User: The target is a bacterial NAD(P)-dependent dehydrogenase: MQSAQASTLEAINHTHWAINRFSVDGQSGIDIIGAYQGGGGGCCYIAPLRWLPGMTVRVDWETGVAGSKGFPGFADRAKYDAWLGRMETQKRQHSKVVPVPDYTGQKVCGLTVHFLPCDNVQVTTSCYAFGSPEYPIKTPLHLPEPQSCPK

The starting design is a 68-residue minibinder: MKKLTKKMIKRFKKVLKSFGVSEDDVEFYVEALKVFPSDPDIFVDAVVEALGGDPELKRKLREVFEEN

Backbone model:
């Protein structure tokens, strides 16, 4: 009988977008992750005790404009509504199925979702800190974003 | 960014009501708070300015978001 490991969900955002919300196989993370920020908390990623080739997770997330650029305050409700509407039109929904890297013989220390430029996503179960030599995702936090994204 | 809690929302409403803000305006500011994408201090400053700039209101609203 195979049992599962329950552990935390975390995320690191390598983009200029805010991550307004995300989930992994339907389990939600934190509410908002700002541009180039990390976030923690959220239960749970449930890892099978044995990794098998072809293991994946589905990551669903919403991006939006980070920060409050152009926020007009509340004194003129029409200006606020217009600003909010412009922010809402920039929100985009995303879904990707991504592989879970081989964790055979390794401790699973949660699942960290890396939101990358061009709506790409990678995940890791690594127990190393982001930025350490042993951390499997080598993308720097601030990666220059391409002018156009591959189709 | 710090997660907005039900306790924070309740405290926020209580402060606004104590300064005479109408139920309709309280609900407007609550909905705006839930979707505000930035630092609560910016939000609070904008609310206080729209309500006449009362420095006591500003102090009380800032306290709502400084304690977890």
């Amino acid at each position: 009988m195979q049992s599962a490991q329950a552990s935390t969900l975390e995320a690191i955002n390598h983009t200029h977008w805010a991550i307004n919300r995300f989930s992994v196989d339907g389990q939600s993370g934190i509410d908002i992750i700002g541009a180039y920020q990390g976030g923690g908390g959220g239960c749970c990623y449930i890892a099978p005790l044995r990794w098998l080739p072809g293991m994946t997770v589905r990551v669903d997330w919403e991006t939006g404009v980070a920060g409050s650029k152009g926020f007009p305050g509340f004194a003129d409700r029409a200006k606020y509504d217009a600003w909010l509407g412009r922010m809402e039109t920039q929100k985009r929904q995303h879904s990707k199925v991504v592989p879970v890297p081989d964790y055979t013989g390794q401790k699973v220390c949660g699942l960290t979702v890396h939101f990358l430029p061009c709506d790409n996503v990678q995940v890791t179960t690594s127990c190393y800190a982001f930025g350490s030599p042993e951390y499997p995702i080598k993308t720097p936090l601030h990666l220059p974003e391409p002018q156009s994204c591959p189709k | 960014m710090k997660k907005l809690t039900k306790k924070m929302i309740k405290r926020f409403k209580k402060v606004l009501k104590s300064f005479g803000v109408s139920e309709d305006d309280v609900e407007f500011y609550v909905e705006a708070l839930k979707v505000f994408p930035s630092d609560p201090d910016i939000f609070v400053d904008a609310v206080v300015e729209a309500l006449g700039g009362d420095p006591e209101l500003k102090r009380k609203l800032r306290e709502v978001f400084e304690e977890n």

Where do they meet?

Expert: The binder's second and third helices and their connecting loop cover target residues Gly67, Ser68, Phe71, Phe74, Arg77, Tyr80 and Trp83. All structures and binding effects here are computed predictions, not measurements.

User: What does p.Phe28Pro + p.Ala32His + p.Ala50Phe do to the binder?

Expert: It ranks far lower, with no reliable placement. All three original residues touch target Phe74. Proline may disrupt the second helix, and the larger rings may crowd the interface.

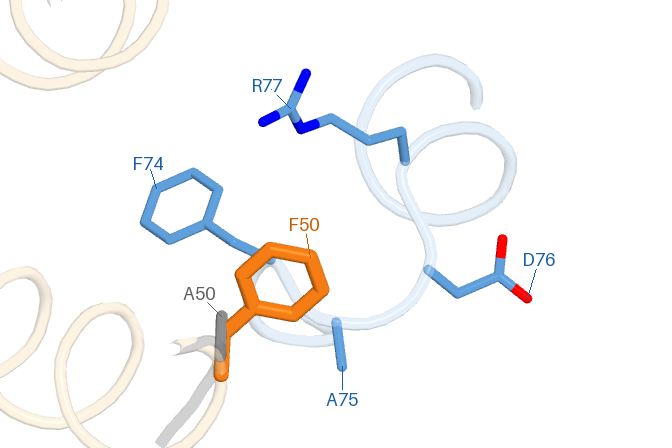
p.Ala50Phe overlaid on the earlier pose near target Phe74 and Arg77, with the old side chain gray, the new orange and target residues blue. The close-ups each come from a single predicted structure, whose polar contacts are dashed; the description keeps to bonds found in a majority of the models.

User: And p.Tyr29Thr + p.Ala32Glu + p.Ala46Gly?

Expert: Predicted affinity is far lower, and the binding mode is uncertain. The originals all meet target Phe74, with Ala46 also touching Phe71. Removing nonpolar surface and adding charge probably suit these rings poorly.

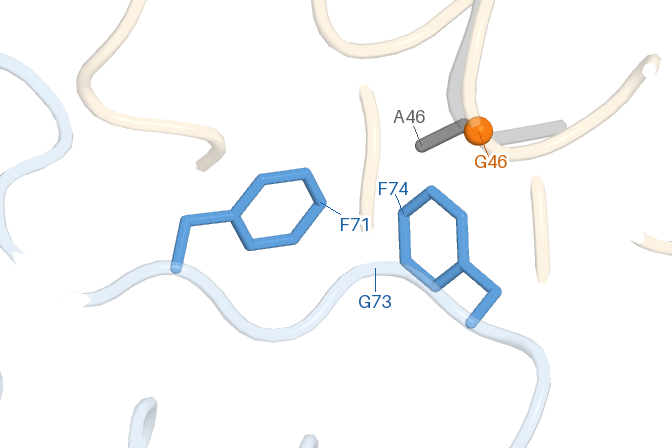
p.Ala46Gly overlaid on the earlier pose near target Phe71 and Phe74.

User: What about p.Ser38Asn + p.Ala50His?

Expert: This ranks higher and becomes the working design. The binder shifts: loop residue 38 leaves target Gly67 and Ser68 for Gly34 and Ala35, hydrogen-bonding to Ala35's backbone. His50 stays against target Phe74. Binder Asp25 loses its salt bridge to target Arg77, but the N-terminus engages, with Lys2 hydrogen-bonding to target Gln37 and Lys3 pairing with target Asp31.

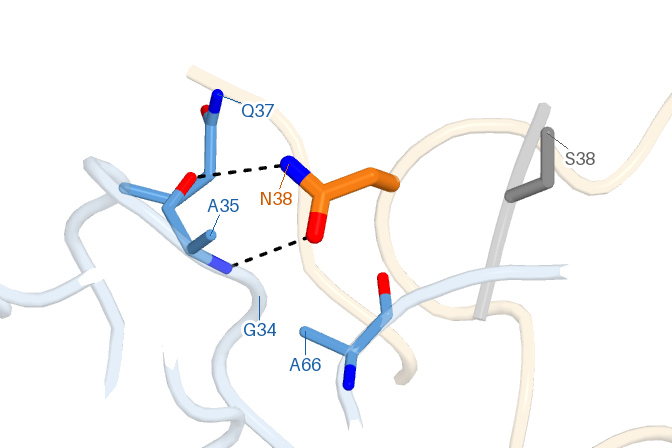
p.Ser38Asn near target Gly34 and Ala35, with the old binder overlaid on the new pose.

User: How does p.Phe28Ile + p.Phe43Met fare?

Expert: It is predicted to be neutral. Ile28 keeps target Tyr80 but loses Phe74 and Arg77, while Met43 reaches Phe71 as well as Phe74. Loss and gain may offset each other.

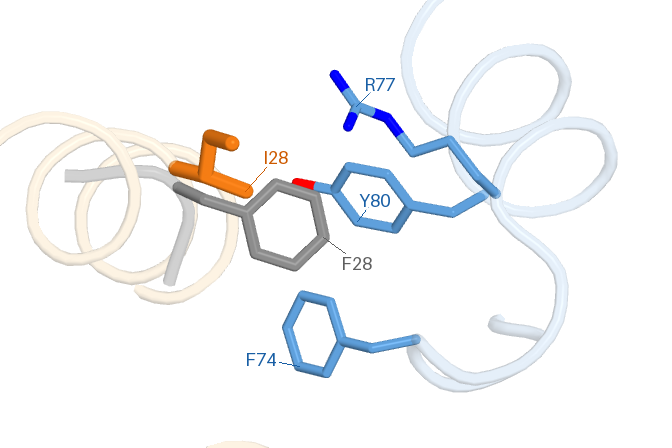
p.Phe28Ile beside target Phe74, Arg77 and Tyr80.

User: And p.Val35Met + p.Ala46Ile?

Expert: Predicted affinity is about the same. Met35, in the second helix, adds target Met87 to its Trp83 contact, and Ile46 retains Phe71 and Phe74. Larger nonpolar groups seem to fit, though some N-terminal contacts disappear.

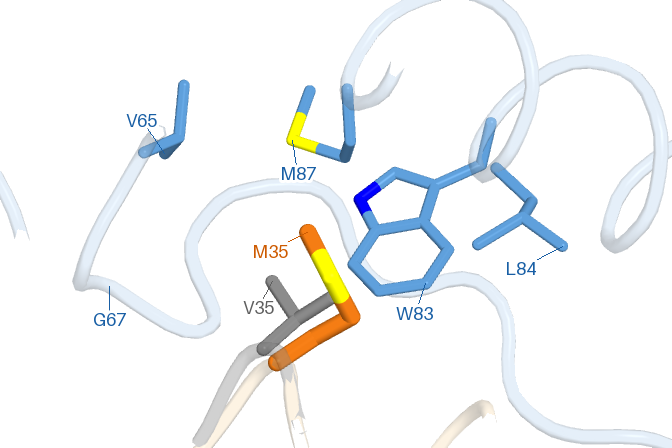
p.Val35Met beside target Trp83 and Met87.

User: What happens with p.Phe36Met + p.Ile42Ser?

Expert: The design ranks far lower and cannot be placed with confidence. In the working design, Phe36 lies against target Ser68, Phe71 and Trp83, and Ile42 against Ser68. Losing a ring and a nonpolar branch may undermine that patch.

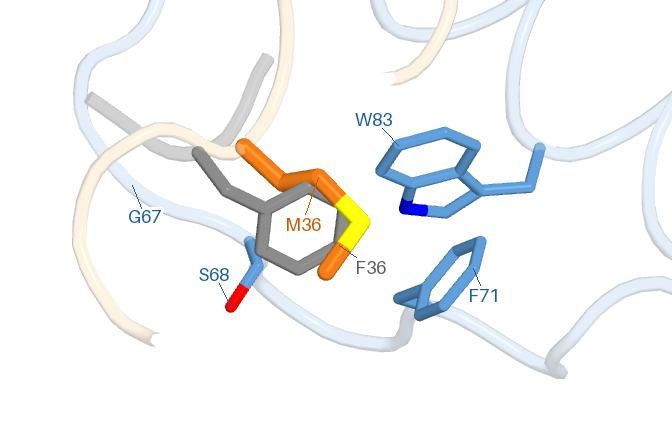
p.Phe36Met near target Ser68, Phe71 and Trp83.

User: What about p.Lys3His + p.Lys6Glu + p.Phe43Val?

Expert: The modelled interaction gets much stronger, making this the working design. His3 trades lysine's salt bridge for hydrogen bonds to target Asp31 and the Gly38 backbone. Residue 6 exchanges contact with target Ile30 for a backbone hydrogen bond to Asp31, and Val43 keeps Phe74. Binder Ala32 gains target Phe71, and Val35 forms a backbone hydrogen bond with target Gly67. The binder may sit more snugly, though no swap earns the credit alone.

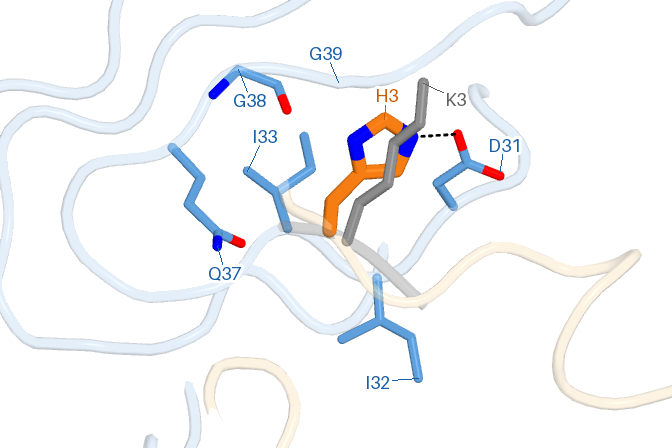
p.Lys3His beside target Asp31, Gly38 and Gly39.

User: And p.Phe28Leu + p.Glu31Asp + p.Phe36Tyr?

Expert: This is predicted to be deleterious. Leu28 retains phenylalanine's partners, and binder residue 31 no longer sits close to the like-charged target Glu88. Tyr36, however, trades target Gly67 and Ser68 for Lys69, and Val35 loses its backbone bond. The added hydroxyl may displace the loop.

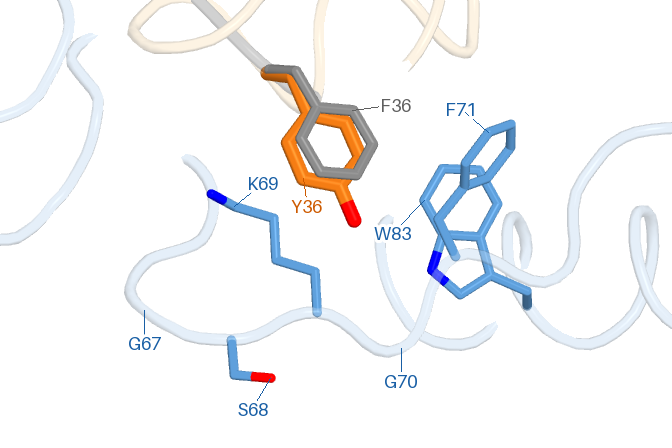
p.Phe36Tyr near target Lys69, Phe71 and Trp83.

User: How about p.Lys2Thr + p.Ala32Lys + p.His50Asp?

Expert: It ranks far lower, with no dependable binding mode. Lys2 normally bonds to target Gln37, Ala32 nestles among target Phe71, Phe74 and Tyr80, and His50 bonds to Phe74's backbone. Charges beside those rings are plausibly costly.

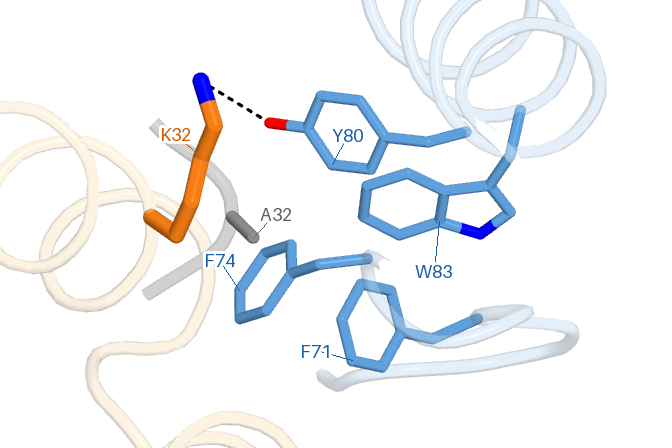
p.Ala32Lys near target Phe71, Phe74 and Tyr80.

User: And p.Glu6Arg + p.Val35Arg + p.Asn38His?

Expert: Predicted affinity is far lower, and the placement is unreliable. The originals hydrogen-bond with target Asp31, Gly67 and Ala35, respectively. Arginine may suit Val35's nonpolar partners, target Trp83 and Met87, poorly, and histidine may not reproduce asparagine's bond.

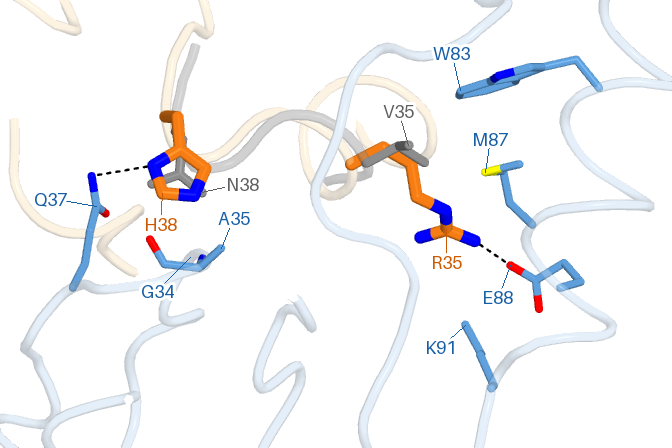
p.Val35Arg + p.Asn38His near target Ala35, Trp83 and Met87.

User: What does p.Leu4Phe + p.Glu6Met + p.Val47Leu do?

Expert: The ranking barely moves. Phe4 still touches target Ile32 but loses the backbone bond to it, and Leu47 keeps Phe74. Met6 preserves the bond to target Asp31, which uses the binder's backbone and so need not depend on glutamate.

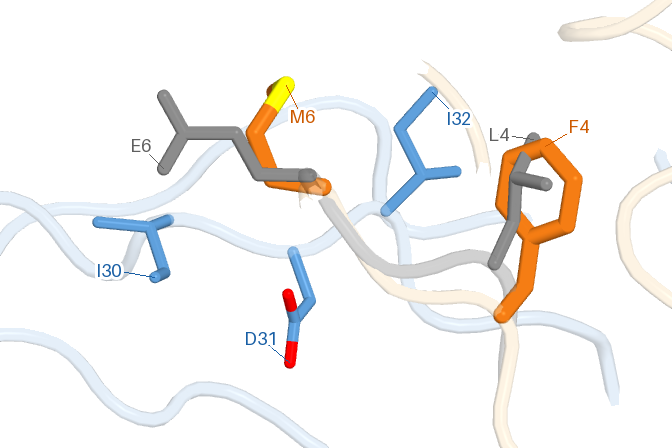
p.Leu4Phe + p.Glu6Met beside target Ile30, Asp31 and Ile32.

User: And p.Phe36Met + p.Pro37Val?

Expert: The modelled interaction gets weaker. Met36 loses target Gly67, while Val37 keeps target Ile32 but loses Gly34 and Ala66. The backbone bonds from binder Glu6 and Val35 also go. Phenylalanine's bulk and proline's rigidity may hold this loop in shape.

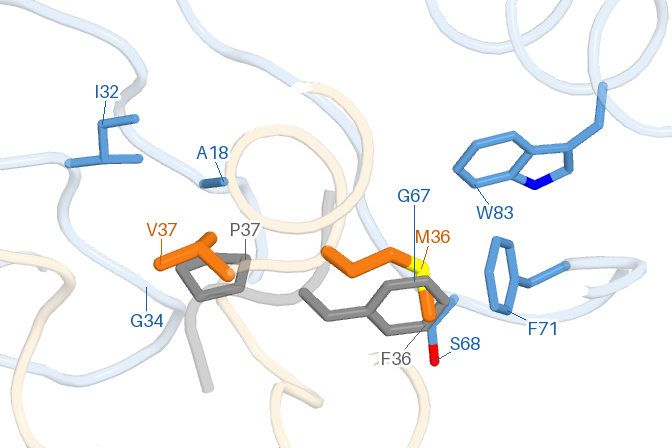
p.Phe36Met + p.Pro37Val near target Ile32, Phe71 and Trp83.

User: What about p.His3Tyr + p.Asn38Trp?

Expert: The pair is predicted to be strongly deleterious. Tyr3 touches target Asp31 without histidine's hydrogen bonds. Trp38 reaches target Ala18, Val65 and Ala66 but gives up the bond to Ala35. Extra bulk apparently cannot replace these polar contacts.

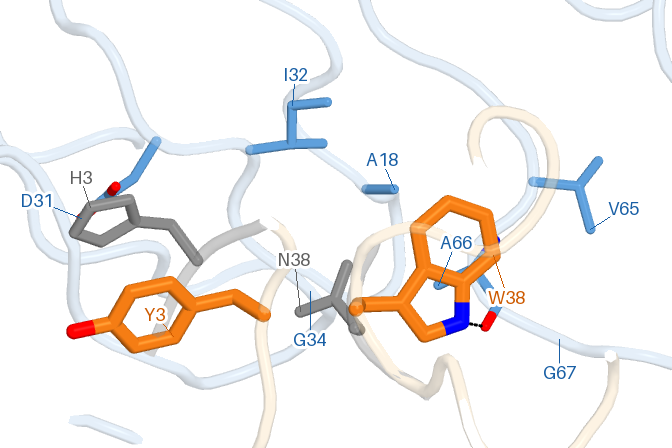
p.His3Tyr + p.Asn38Trp near target Asp31, Val65 and Ala66, with the old binder overlaid on the new pose.

User: And p.Glu6Met + p.Ala32Ile?

Expert: This ranks far lower. Met6 now touches target Ile30 instead of bonding to Asp31, binder Ile32 loses target Tyr80, and Val43 leaves target Phe74. Since Met6 appeared in a neutral design, suspicion falls on isoleucine wedging the helices away from the rings.

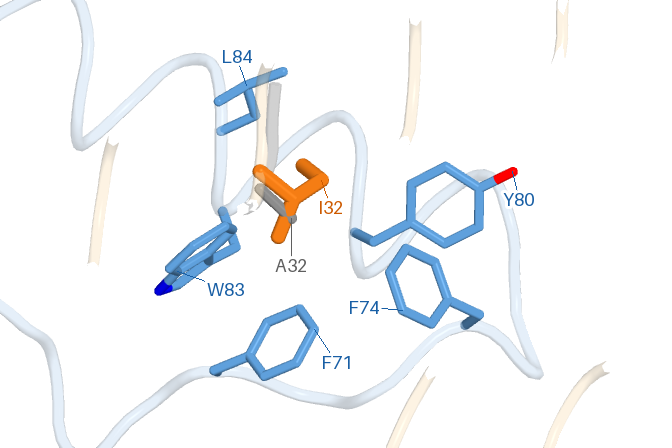
p.Ala32Ile beside target Phe71, Phe74 and Tyr80.

User: How does p.His3Lys + p.Asn38Ser fare?

Expert: Predicted affinity is much lower. Lys3 restores the salt bridge to target Asp31 but loses the bond to Gly38, and Ser38 only grazes target Gly34, Ala35 and Ala66. Charge pairing seems insufficient to replace the bonds to the target's backbone.

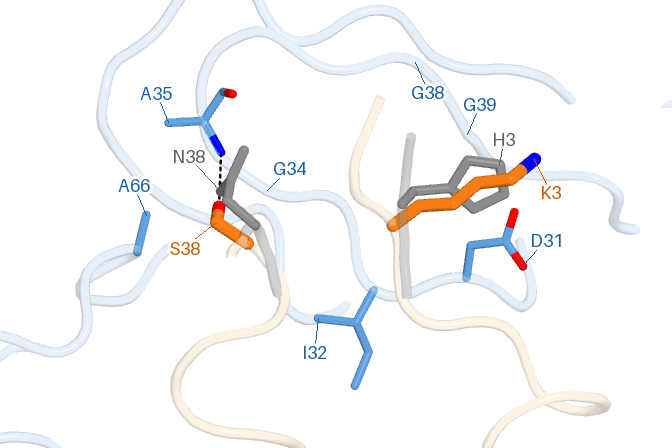
p.His3Lys + p.Asn38Ser near target Asp31, Ala35 and Gly38.

User: And p.Lys2Ser + p.Glu6Leu + p.Val35His?

Expert: The predicted effect is neutral. Ser2 and Leu6 keep their backbone bonds to target Gln37 and Asp31. His35 loses the bond to target Gly67 but adds Leu84 alongside Trp83 and Met87, perhaps compensating.

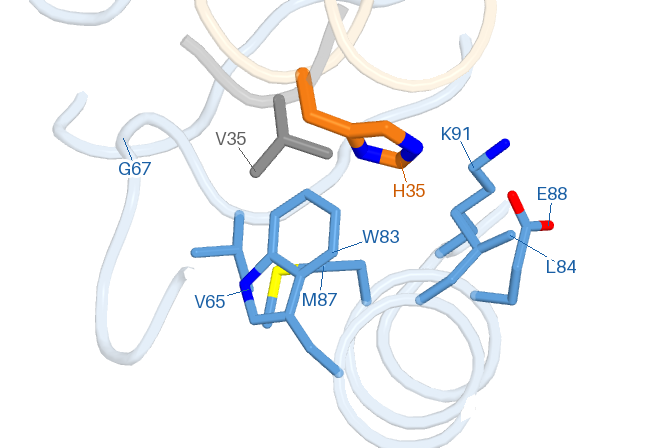
p.Val35His beside target Trp83, Leu84 and Met87.

User: What about p.Pro37Val + p.His50Asp?

Expert: The modelled interaction gets far weaker. Val37 loses target Ala66. Asp50 gains a salt bridge with target Arg77 but drops the bond to Phe74's backbone, as expected of a carboxylate with no hydrogen to donate.

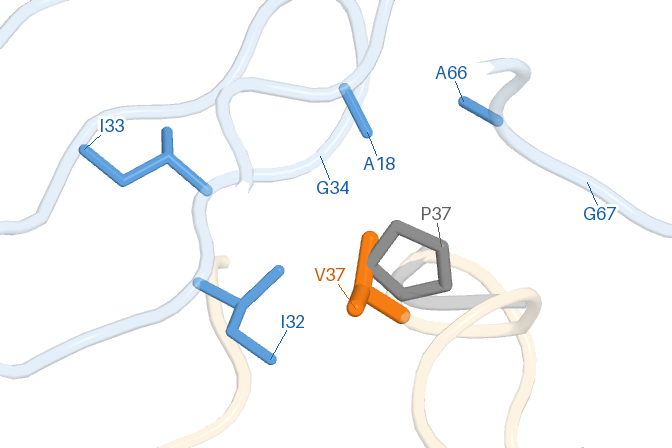
p.Pro37Val near target Ile32, Gly34 and Ala66.

User: And p.Asn38Ser + p.His50Glu?

Expert: It ranks far lower. Ser38 merely brushes the target, and Glu50 touches target Phe74 without hydrogen-bonding. Losing both side chains' bonds to the target's backbone may loosen the interface, as Glu6 and Val35 lose their bonds too.

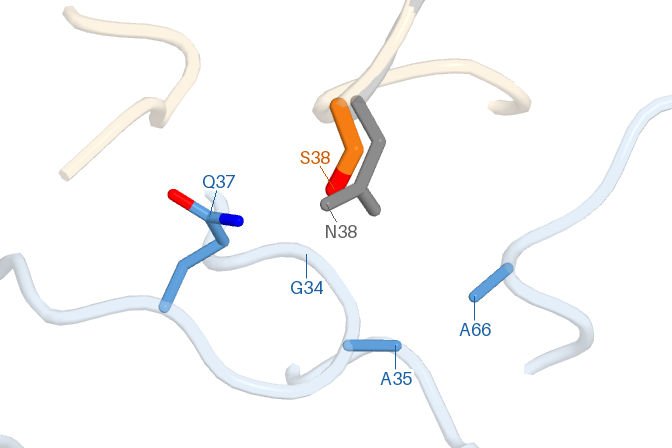
p.Asn38Ser near target Gly34, Ala35 and Gln37.

User: Which design ranks highest overall?

Expert: The one carrying p.Lys3His + p.Lys6Glu + p.Ser38Asn + p.Phe43Val + p.Ala50His, which ranks far above the start and has a confidently predicted interface: MKHLTEKMIKRFKKVLKSFGVSEDDVEFYVEALKVFPNDPDIVVDAVVEHLGGDPELKRKLREVFEEN

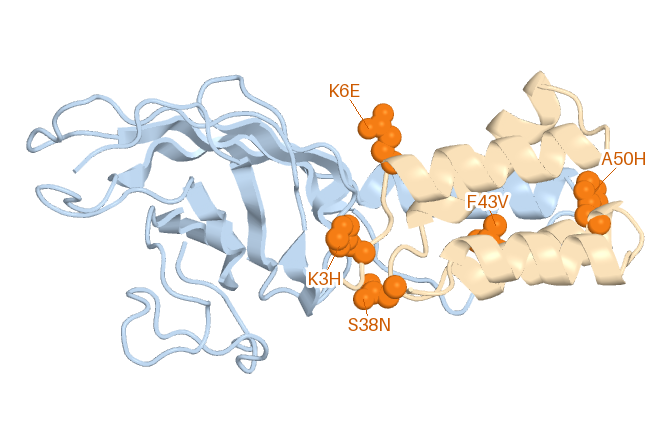
The final complex, with the target pale blue, the binder pale orange and side chains that differ from the start as orange spheres.

User: What does this target want from a binder?

Expert: The predictions favor nonpolar cover for target Phe71, Phe74, Tyr80 and Trp83: a small alanine at binder position 32, phenylalanine at 36 beside a rigid Pro37, and hydrophobic side chains at 28, 43, 46 and 47, where size seems more flexible.

Around that patch, they favor hydrogen-bond donors facing the target's backbone: His3 to Gly38, Asn38 to Ala35 and His50 to Phe74. Binder positions 2 and 6 bond through their own backbone and tolerate several side chains, while 35 accepts valine, methionine or histidine.

Since swaps always come in groups, individual roles are inferences. With that caveat, the predictions argue against bulk or charge at 32, acids at 50, replacing His3, Phe36, Pro37 or Asn38, and trading those hydrogen bonds for salt bridges.